Researcher: The target is the bacterial small ribosomal subunit protein bS6: MRPYELMVLIHPDTEEVKAQVDEISEVIKGLGGEFLKADIWGKRRLAYPVNKQIEGYYALLDFNLEPSKVSEIDRLLKLRDRVLRHLIVRLDEE

The starting nanobody, numbered sequentially along its chain, is: QVQLVESGGGLVQVGGSLRLSCVVSGSLSILSQVGWYRQAPGKRREMVADILIFFSVDYAGSVKGRFTISRDNAKKTSYLQMNNVKPEDTGVYYCRLKSSRDYWGQGTQVTVSS

Predicted complex (target, then binder):
């Protein structure tokens, strides 16, 4: 397993942001990943619209996962209606 | 190992301009939050500006309209453009990268003279 960091931008009208983050953590675990922590940074105003939204919730998730499973996380996150954007970075890669 | 190196500090006259740079090296890209902080002698370190991935920027009220933060992800670099500087802008300017871990640079001195 390798260490990863996931930043997600969640739709501003989301009623239970923690629940969305928890669901994402369960996706990670379902692929054999080790979920470490999540940090919800709150709602921020965006400089440019993202999917017509001018705000969004930022949340940061730390986890370990097999590199072969990262494309599946990427795919599953793209299917979530409340996730406006995401980015996954491998922490031990230069 | 992540390192942040600030540059571009120095002496600038009141009303002048200065551009600070922060280069991130190591295994992380600039993903989460890049911020600029400053500390004047005898004062607490304070936020000046930050920029998040996905197009969010925030400024301290004292610099809004005068300073501009930006980032170049390909170069792993953040910039702080300081325009119309004032004596109260004098201090050590620090770059911060906050992700799953919190990284700080060594700082660069900015001195505003009349």
């Amino acid at each position: 397993m390798r260490p990863y960091e996931l930043m997600v931008l969640i739709h501003p009208d989301t009623e239970e942001v923690k629940a969305q983050v928890d669901e994402i953590s369960e996706v990670i675990k379902g692929l054999g990943g080790e979920f470490l922590k999540a940090d919800i940074w709150g709602k921020r105003r965006l400089a440019y619209p993202v999917n017509k939204q001018i705000e969004g919730y930022y949340a940061l998730l730390d986890f370990n996962l097999e590199p072969s499973k990262v494309s599946e996380i990427d795919r599953l996150l793209k299917l979530r209606d409340r996730v406006l954007r995401h980015l996954i970075v491998r922490l031990d890669e230069e | 190992q992540v390192q942040l190196v600030e540059s571009g500090g120095g002496l600038v006259q009141v009303g002048g301009s200065l551009r600070l740079s922060c280069v991130v090296s190591g295994s992380l890209s600039i993903l989460s939050q890049v911020g600029w902080y400053r500390q004047a002698p005898g004062k607490r370190r304070e936020m000046v500006a930050d920029i998040l991935i996905f197009f969010s920027v925030d400024y301290a009220g004292s610099v809004k309209g005068r300073f501009t933060i930006s980032r170049d992800n390909a170069k792993k670099t953040s910039y702080l453009q300081m325009n119309n500087v004032k004596p109260e802008d004098t201090g050590v300017y620090y770059c911060r990268l906050k992700s799953s871990r919190d990284y700080w640079g060594q700082g660069t001195q900015v001195t505003v003279s009349s």

Modeller: Every structure and outcome here is inferred from computer predictions, with nothing measured.

Researcher: The first round makes F54W and K98R in the binder. F54 lies against target L9, Y58, R85 and H86, and K98 against target W41. What happens?

Modeller: The pair ranks higher and becomes the working design. W54 keeps those neighbours and adds target M7, though a backbone hydrogen bond to Y58 goes. R98 stays on W41. The larger ring may cover this partly hydrophobic patch better, but either replacement could contribute.

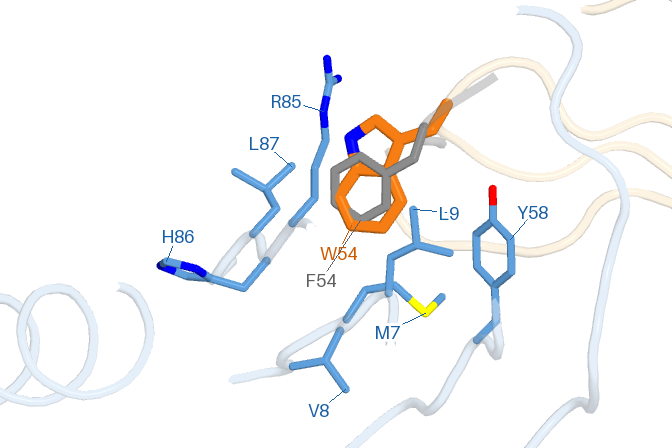
F54W beside target M7, L9, Y58 and R85, with the old side chain gray, the new one orange and target residues blue. Here and below, any dashes link polar atoms that lie close in one sampled model; the text counts only contacts that most of the models share.

Researcher: What about L52I and F55Y? L52 contacts target W41, R44 and Y58, while F55 touches Y48 and pairs backbones with A47.

Modeller: That is a predicted loss, so neither stays. I52 keeps the same partners, but Y55 moves toward target M7, R44, L46 and Y58. Giving up the backbone pairing may be the cost.

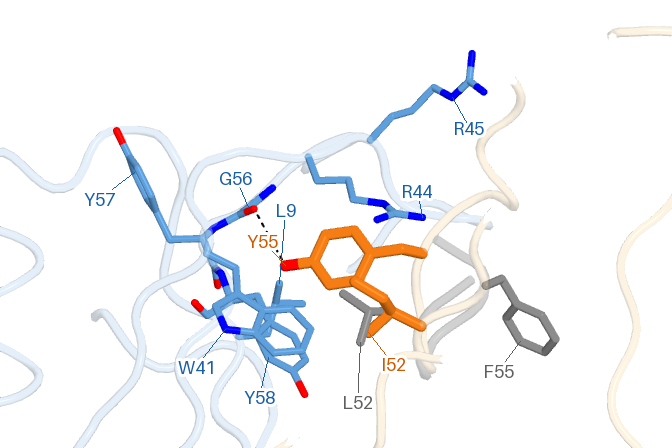
F55Y and L52I near target W41, R44, G56 and Y58.

Researcher: Next come S27N, L31R, D50G and S100Y. S27 grazes target E94, L31 sits on a patch including M7, L60 and L87, D50 forms a salt bridge with R44, and S100 hydrogen-bonds to E5 and K37.

Modeller: This ranks far lower and is dropped. The binder cannot be placed reliably, so its new contacts are unknown. Putting charge on a hydrophobic patch and deleting a salt bridge are both plausible causes.

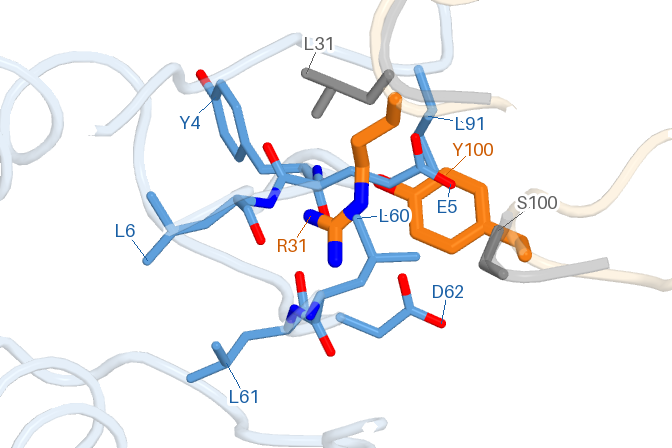
L31R and S100Y, laid onto the earlier design's pose, near target E5, L60 and D62.

Researcher: And Q33S, L52M, W54F and S99G? Q33 and L52 both touch target W41, W54 covers the patch from M7 to H86, and S99 hydrogen-bonds to E5.

Modeller: The predicted loss is large, and the working design stands. S33 and M52 keep their partners, but F54 loses target M7 and G99 loses the E5 bond. Smaller side chains may leave the interface underfilled, though no replacement is isolated.

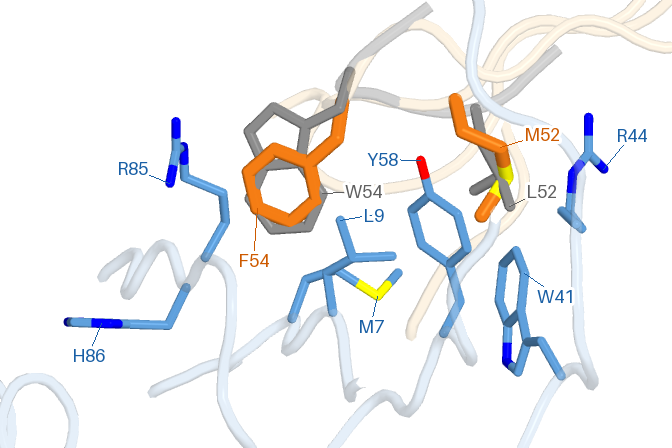
W54F and L52M among target M7, W41, Y58 and R85.

Researcher: Suppose L52M and S99G come with S27N and S32L instead. S27 only skims target E94, and S32 has no consistent partner.

Modeller: This is predicted to bind better, and all four carry forward. L32 settles against target E5, M7 and L60, taking over the first two from binder L31. N27 rests on target E94, and binder S100 gains a hydrogen bond to D62. Leucine plausibly supplies useful hydrophobic cover. The result also casts suspicion on Q33S or W54F in the previous round.

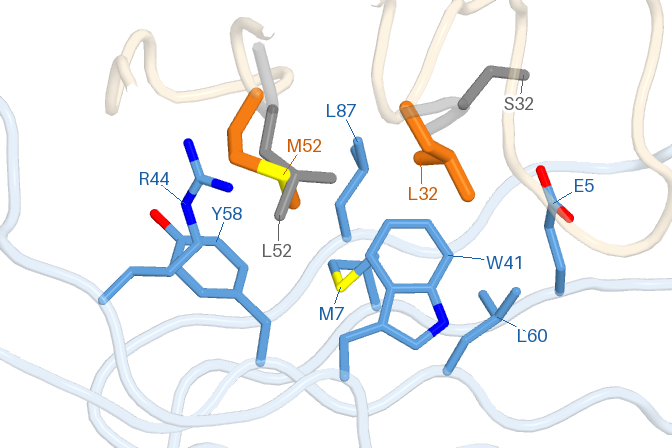
L52M and S32L with target E5, M7, W41 and L60.

Researcher: How do S56D and V57T fare? S56 hydrogen-bonds to target R44 and the R45 backbone, while V57 hardly reaches R44.

Modeller: They bring a predicted gain and join the working design. D56 forms a salt bridge with target R44, hydrogen-bonds to Y58 and nestles against L46 and A47. T57 remains peripheral, so pairing a carboxylate with the positive arginine is the likelier explanation.

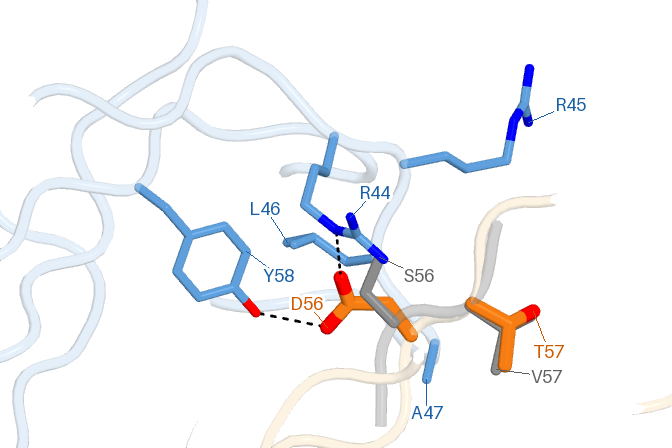
S56D and V57T beside target R44, L46, A47 and Y58.

Researcher: Then D56M and R98I. D56 pairs with target R44, and R98 now pairs with target D39 while lying on W41.

Modeller: The variant ranks much lower and is discarded. Both salt bridges vanish and the binder shifts, although M56 makes backbone hydrogen bonds and I98 still meets W41. Hydrophobic side chains probably cannot make up for the missing charge pairs.

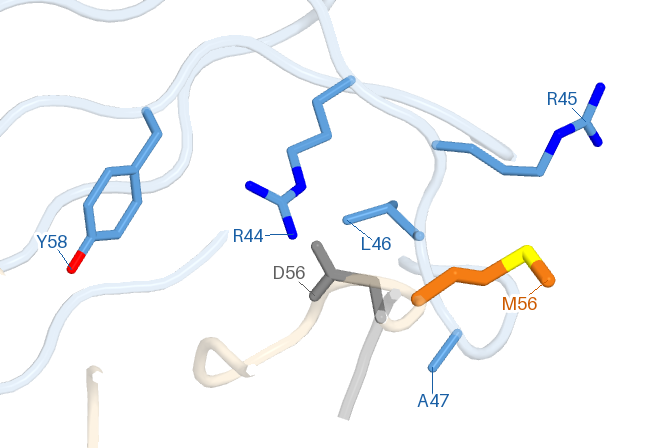
D56M near target R44, R45, A47 and Y58.

Researcher: What do L32I and D50T do? L32 touches target E5, M7 and L60, and D50 is the binder's other acidic partner for R44.

Modeller: They are predicted to bind worse and are left out. I32 keeps target M7 but trades E5 and L60 for W41, while T50 offers R44 only a hydrogen bond. Altered branching and lost charge could both matter.

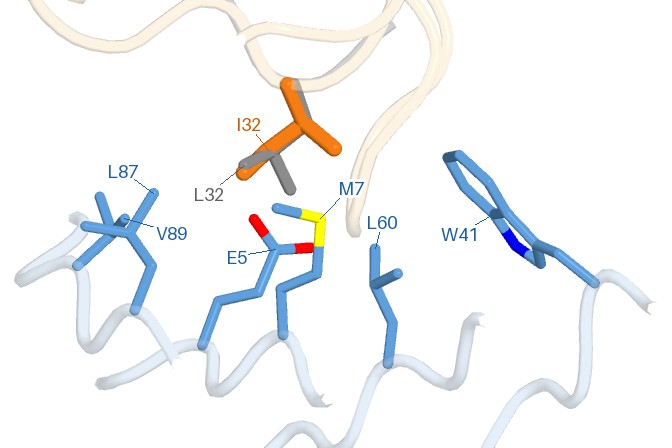
L32I among target E5, M7, W41 and L60.

Researcher: Consider N27I and W54Y. N27 rests on target E94, and W54 on M7, Y58, R85, H86 and L87.

Modeller: A large predicted loss rules the pair out. I27 only brushes target L91. Y54 keeps M7 and R85 and pairs backbones with A47, but the binder shifts and its D56 salt bridge breaks. Tryptophan's broad ring may help hold the loop in position.

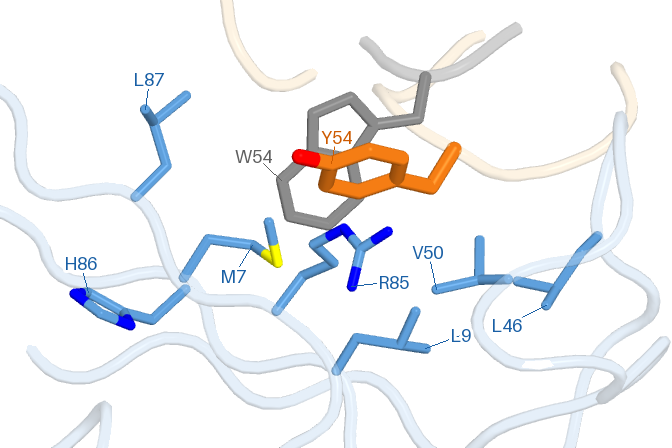
W54Y near target M7, R85, H86 and L87.

Researcher: What of I30V and R98W? I30 contacts target V89, and R98 engages D39 and W41.

Modeller: These rank lower, so nothing changes. V30 still reaches V89 and W98 still lies on W41, but the salt bridge to D39 is gone, as is binder S100's bond to D62. Aromatic contact apparently does not substitute for arginine's charge.

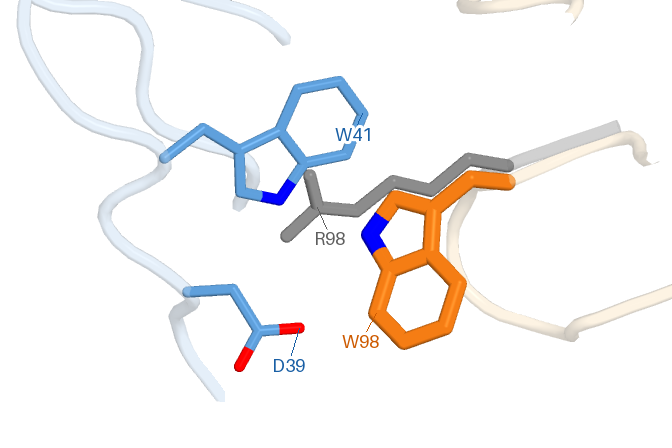
R98W beside target D39 and W41.

Researcher: Another round combines N27S, M52G, I53V and W54F. N27 touches target E94, M52 spans W41, R44 and Y58, I53 meets L87, and W54 covers its patch around R85.

Modeller: Predicted binding is far worse, and the set is dropped. V53 keeps L87, but S27 leaves E94, G52 scarcely reaches R44, and F54 retains only Y58 and R85. Stripping bulk from binder positions 52 and 54 probably hollows out the central packing.

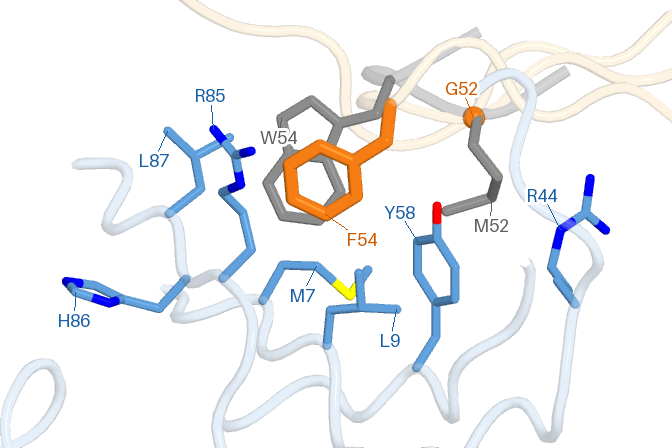
W54F and M52G with target M7, R44, Y58 and R85.

Researcher: And L28Y with F55Y? L28 has no regular target contact, and F55 now only grazes target A47.

Modeller: The ranking is about level, and the working design stays as it is. Y28 finds no partner and Y55 remains marginal, which suggests these positions tolerate tyrosine because they contribute little here.

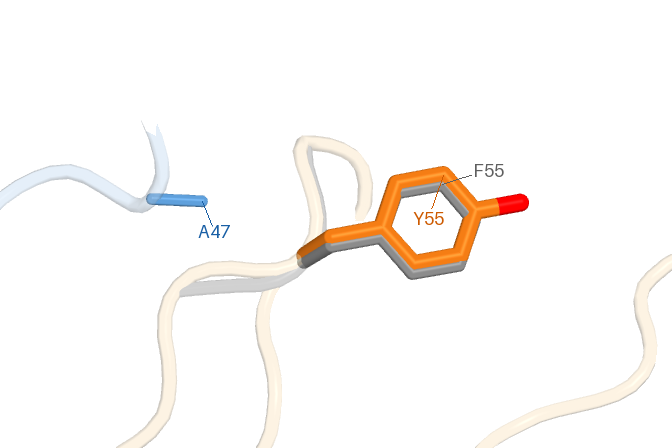
F55Y next to target A47.

Researcher: How about D56A and G99F? D56 bonds to target R44 and Y58, while G99 sits lightly by E5, W41 and L60.

Modeller: That ranks far lower and is not kept. A56 makes backbone bonds but loses the salt bridge and the Y58 bond. F99 merely brushes target E5, and binder L32 comes off E5 and L60. Lost charge and crowding by the new ring are both possible reasons.

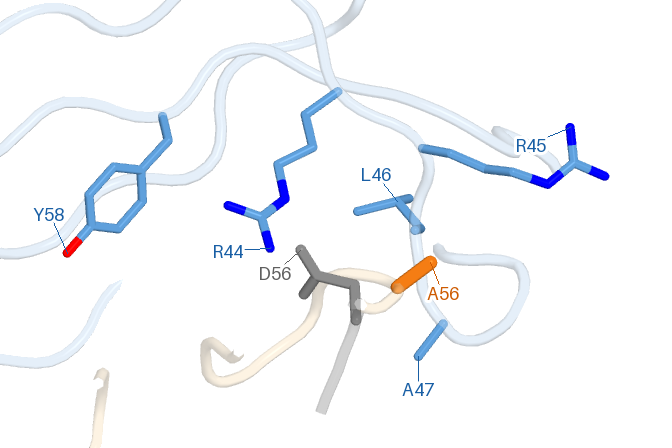
D56A beside target R44, R45 and Y58.

Researcher: Now D56W and S100H. D56 has its charge pair with target R44, and S100 hydrogen-bonds to target E5 and D62.

Modeller: Here the predicted loss is large, and neither carries forward. W56 leans on target R44 and R45, and H100 on D62 and L91, without the earlier polar bonds. Added bulk seems a poor exchange for those specific interactions.

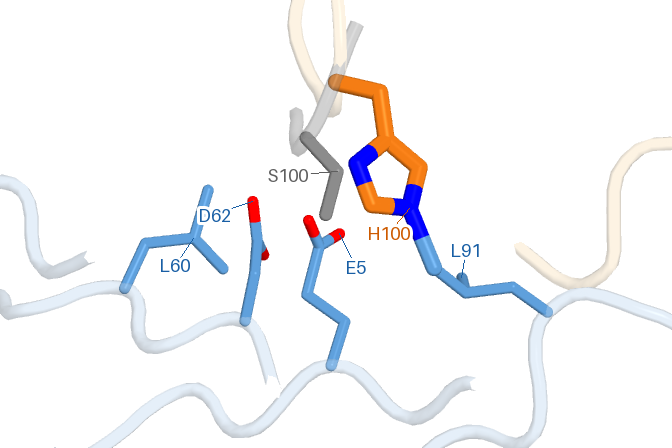
S100H among target E5, L60, D62 and L91.

Researcher: What follows from N27S, Q33S, F55G and D56S? N27 contacts target E94, Q33 contacts W41, F55 skims A47, and D56 pairs with R44.

Modeller: The combination ranks lower and is set aside. S27 loosens from E94, while S33 and G55 keep similar contacts. S56 hydrogen-bonds to target Y58 and the R45 backbone but cannot form a salt bridge, so serine probably does only part of aspartate's job.

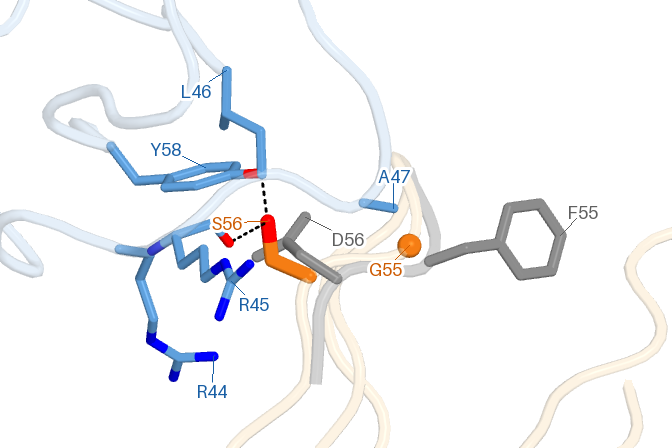
D56S and F55G near target R44, R45, A47 and Y58.

Researcher: Take G99L and S100K. G99 makes only glancing contacts, and S100 bonds to the target's acidic E5 and D62.

Modeller: The pair is predicted to bind much worse and is dropped. Despite its charge, K100 forms no salt bridge. It keeps the backbone bond to E5 and lies against target L91, while L99 gains little. This site seems to suit a short hydroxyl better than a long, positive side chain.

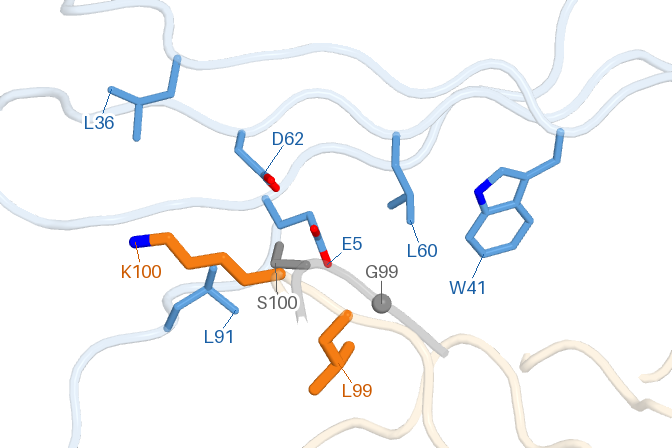
S100K and G99L with target E5, L60, D62 and L91.

Researcher: What happens with D50G and S100F? D50 pairs with target R44, and S100 has those bonds to E5 and D62.

Modeller: They rank far below the working design, which stands. G50 loses contact, although binder D58 picks up a salt bridge to R44. F100 presses on target E5, K37 and D62 without side-chain hydrogen bonds. The new contacts apparently fail to compensate, but the two effects cannot be separated.

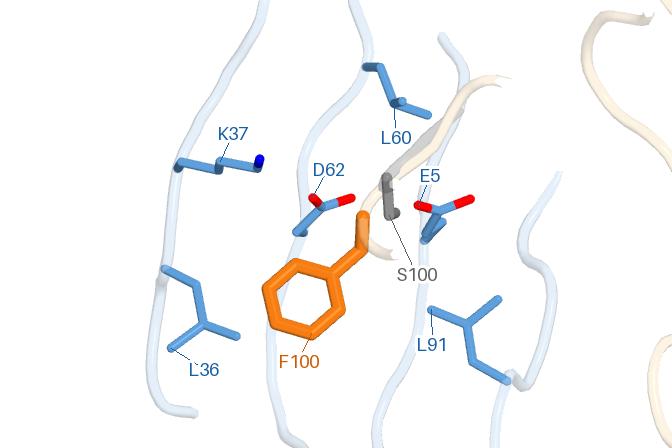
S100F beside target E5, K37 and D62.

Researcher: Then M52L, F55L, R98L and G99I? M52 spans target W41, R44 and Y58, R98 engages D39 and W41, and F55 and G99 touch the target only lightly.

Modeller: A large predicted loss results, so none stays. L52 and L55 keep similar contacts and I99 meets target E5, but L98 loses D39 and most contact with W41. Binder D56 also loses its salt bridge. Disrupting both charge pairs is a likely cause.

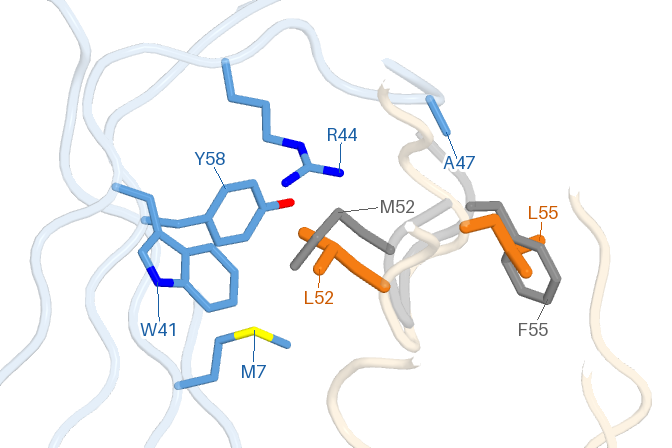
M52L and F55L near target W41, R44, A47 and Y58.

Researcher: And L32S with Q33A? L32 lies on target E5, M7 and L60, and Q33 on W41.

Modeller: This ranks much lower and is discarded. A33 still touches W41, but S32 only grazes target M7 and Y58. Binder I30 and I53 lose their hydrophobic contacts, and D56 its salt bridge. Leucine may help seat the whole interface, though Q33A could share the blame.

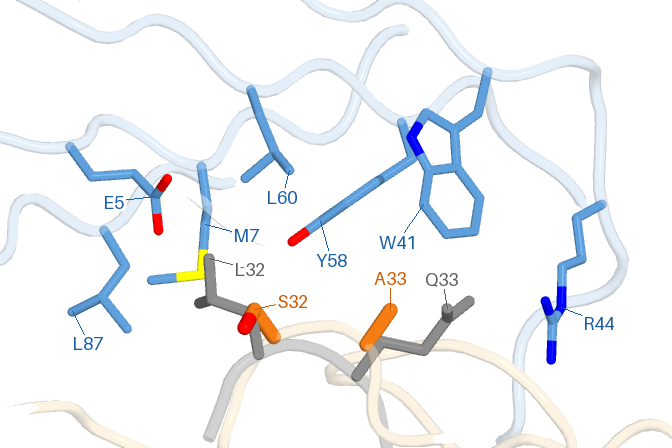
L32S and Q33A among target E5, M7, W41 and L60.

Researcher: Which design ranks highest overall?

Modeller: The one carrying S27N, S32L, L52M, F54W, S56D, V57T, K98R and S99G. It ranks far above the start, and its interface is predicted with confidence: QVQLVESGGGLVQVGGSLRLSCVVSGNLSILLQVGWYRQAPGKRREMVADIMIWFDTDYAGSVKGRFTISRDNAKKTSYLQMNNVKPEDTGVYYCRLRGSRDYWGQGTQVTVSS

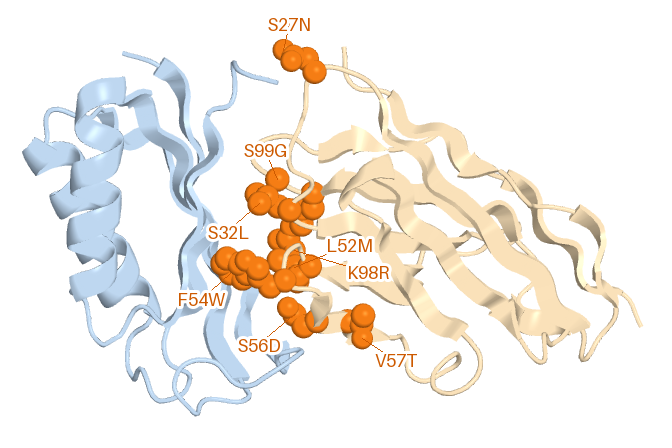
The final complex, with the target pale blue, the binder pale orange and side chains that differ from the start as orange spheres.

Researcher: So what does this target want from a binder?

Modeller: The predictions favor a well-filled hydrophobic centre on the target's strands. That means binder leucine at 32 against M7 and L60, tryptophan at 54 across M7, Y58 and R85 to L87, and a substantial nonpolar residue such as methionine at 52 against W41 and Y58. Binder I30, Q33 and I53 add supporting contacts.

Around that centre, they favor matched polar partners: aspartates at 50 and 56 for target R44, arginine at 98 for D39 and W41, and serine at 100 for E5 and D62, with a small neighbour at 99. Binder positions 28 and 55 look more permissive in the final design.

Because the replacements came in groups, each preference is an inference. Together, the predictions argue against shrinking the central side chains, trading salt bridges for hydrophobic contact, and adding bulk at 99 or 100.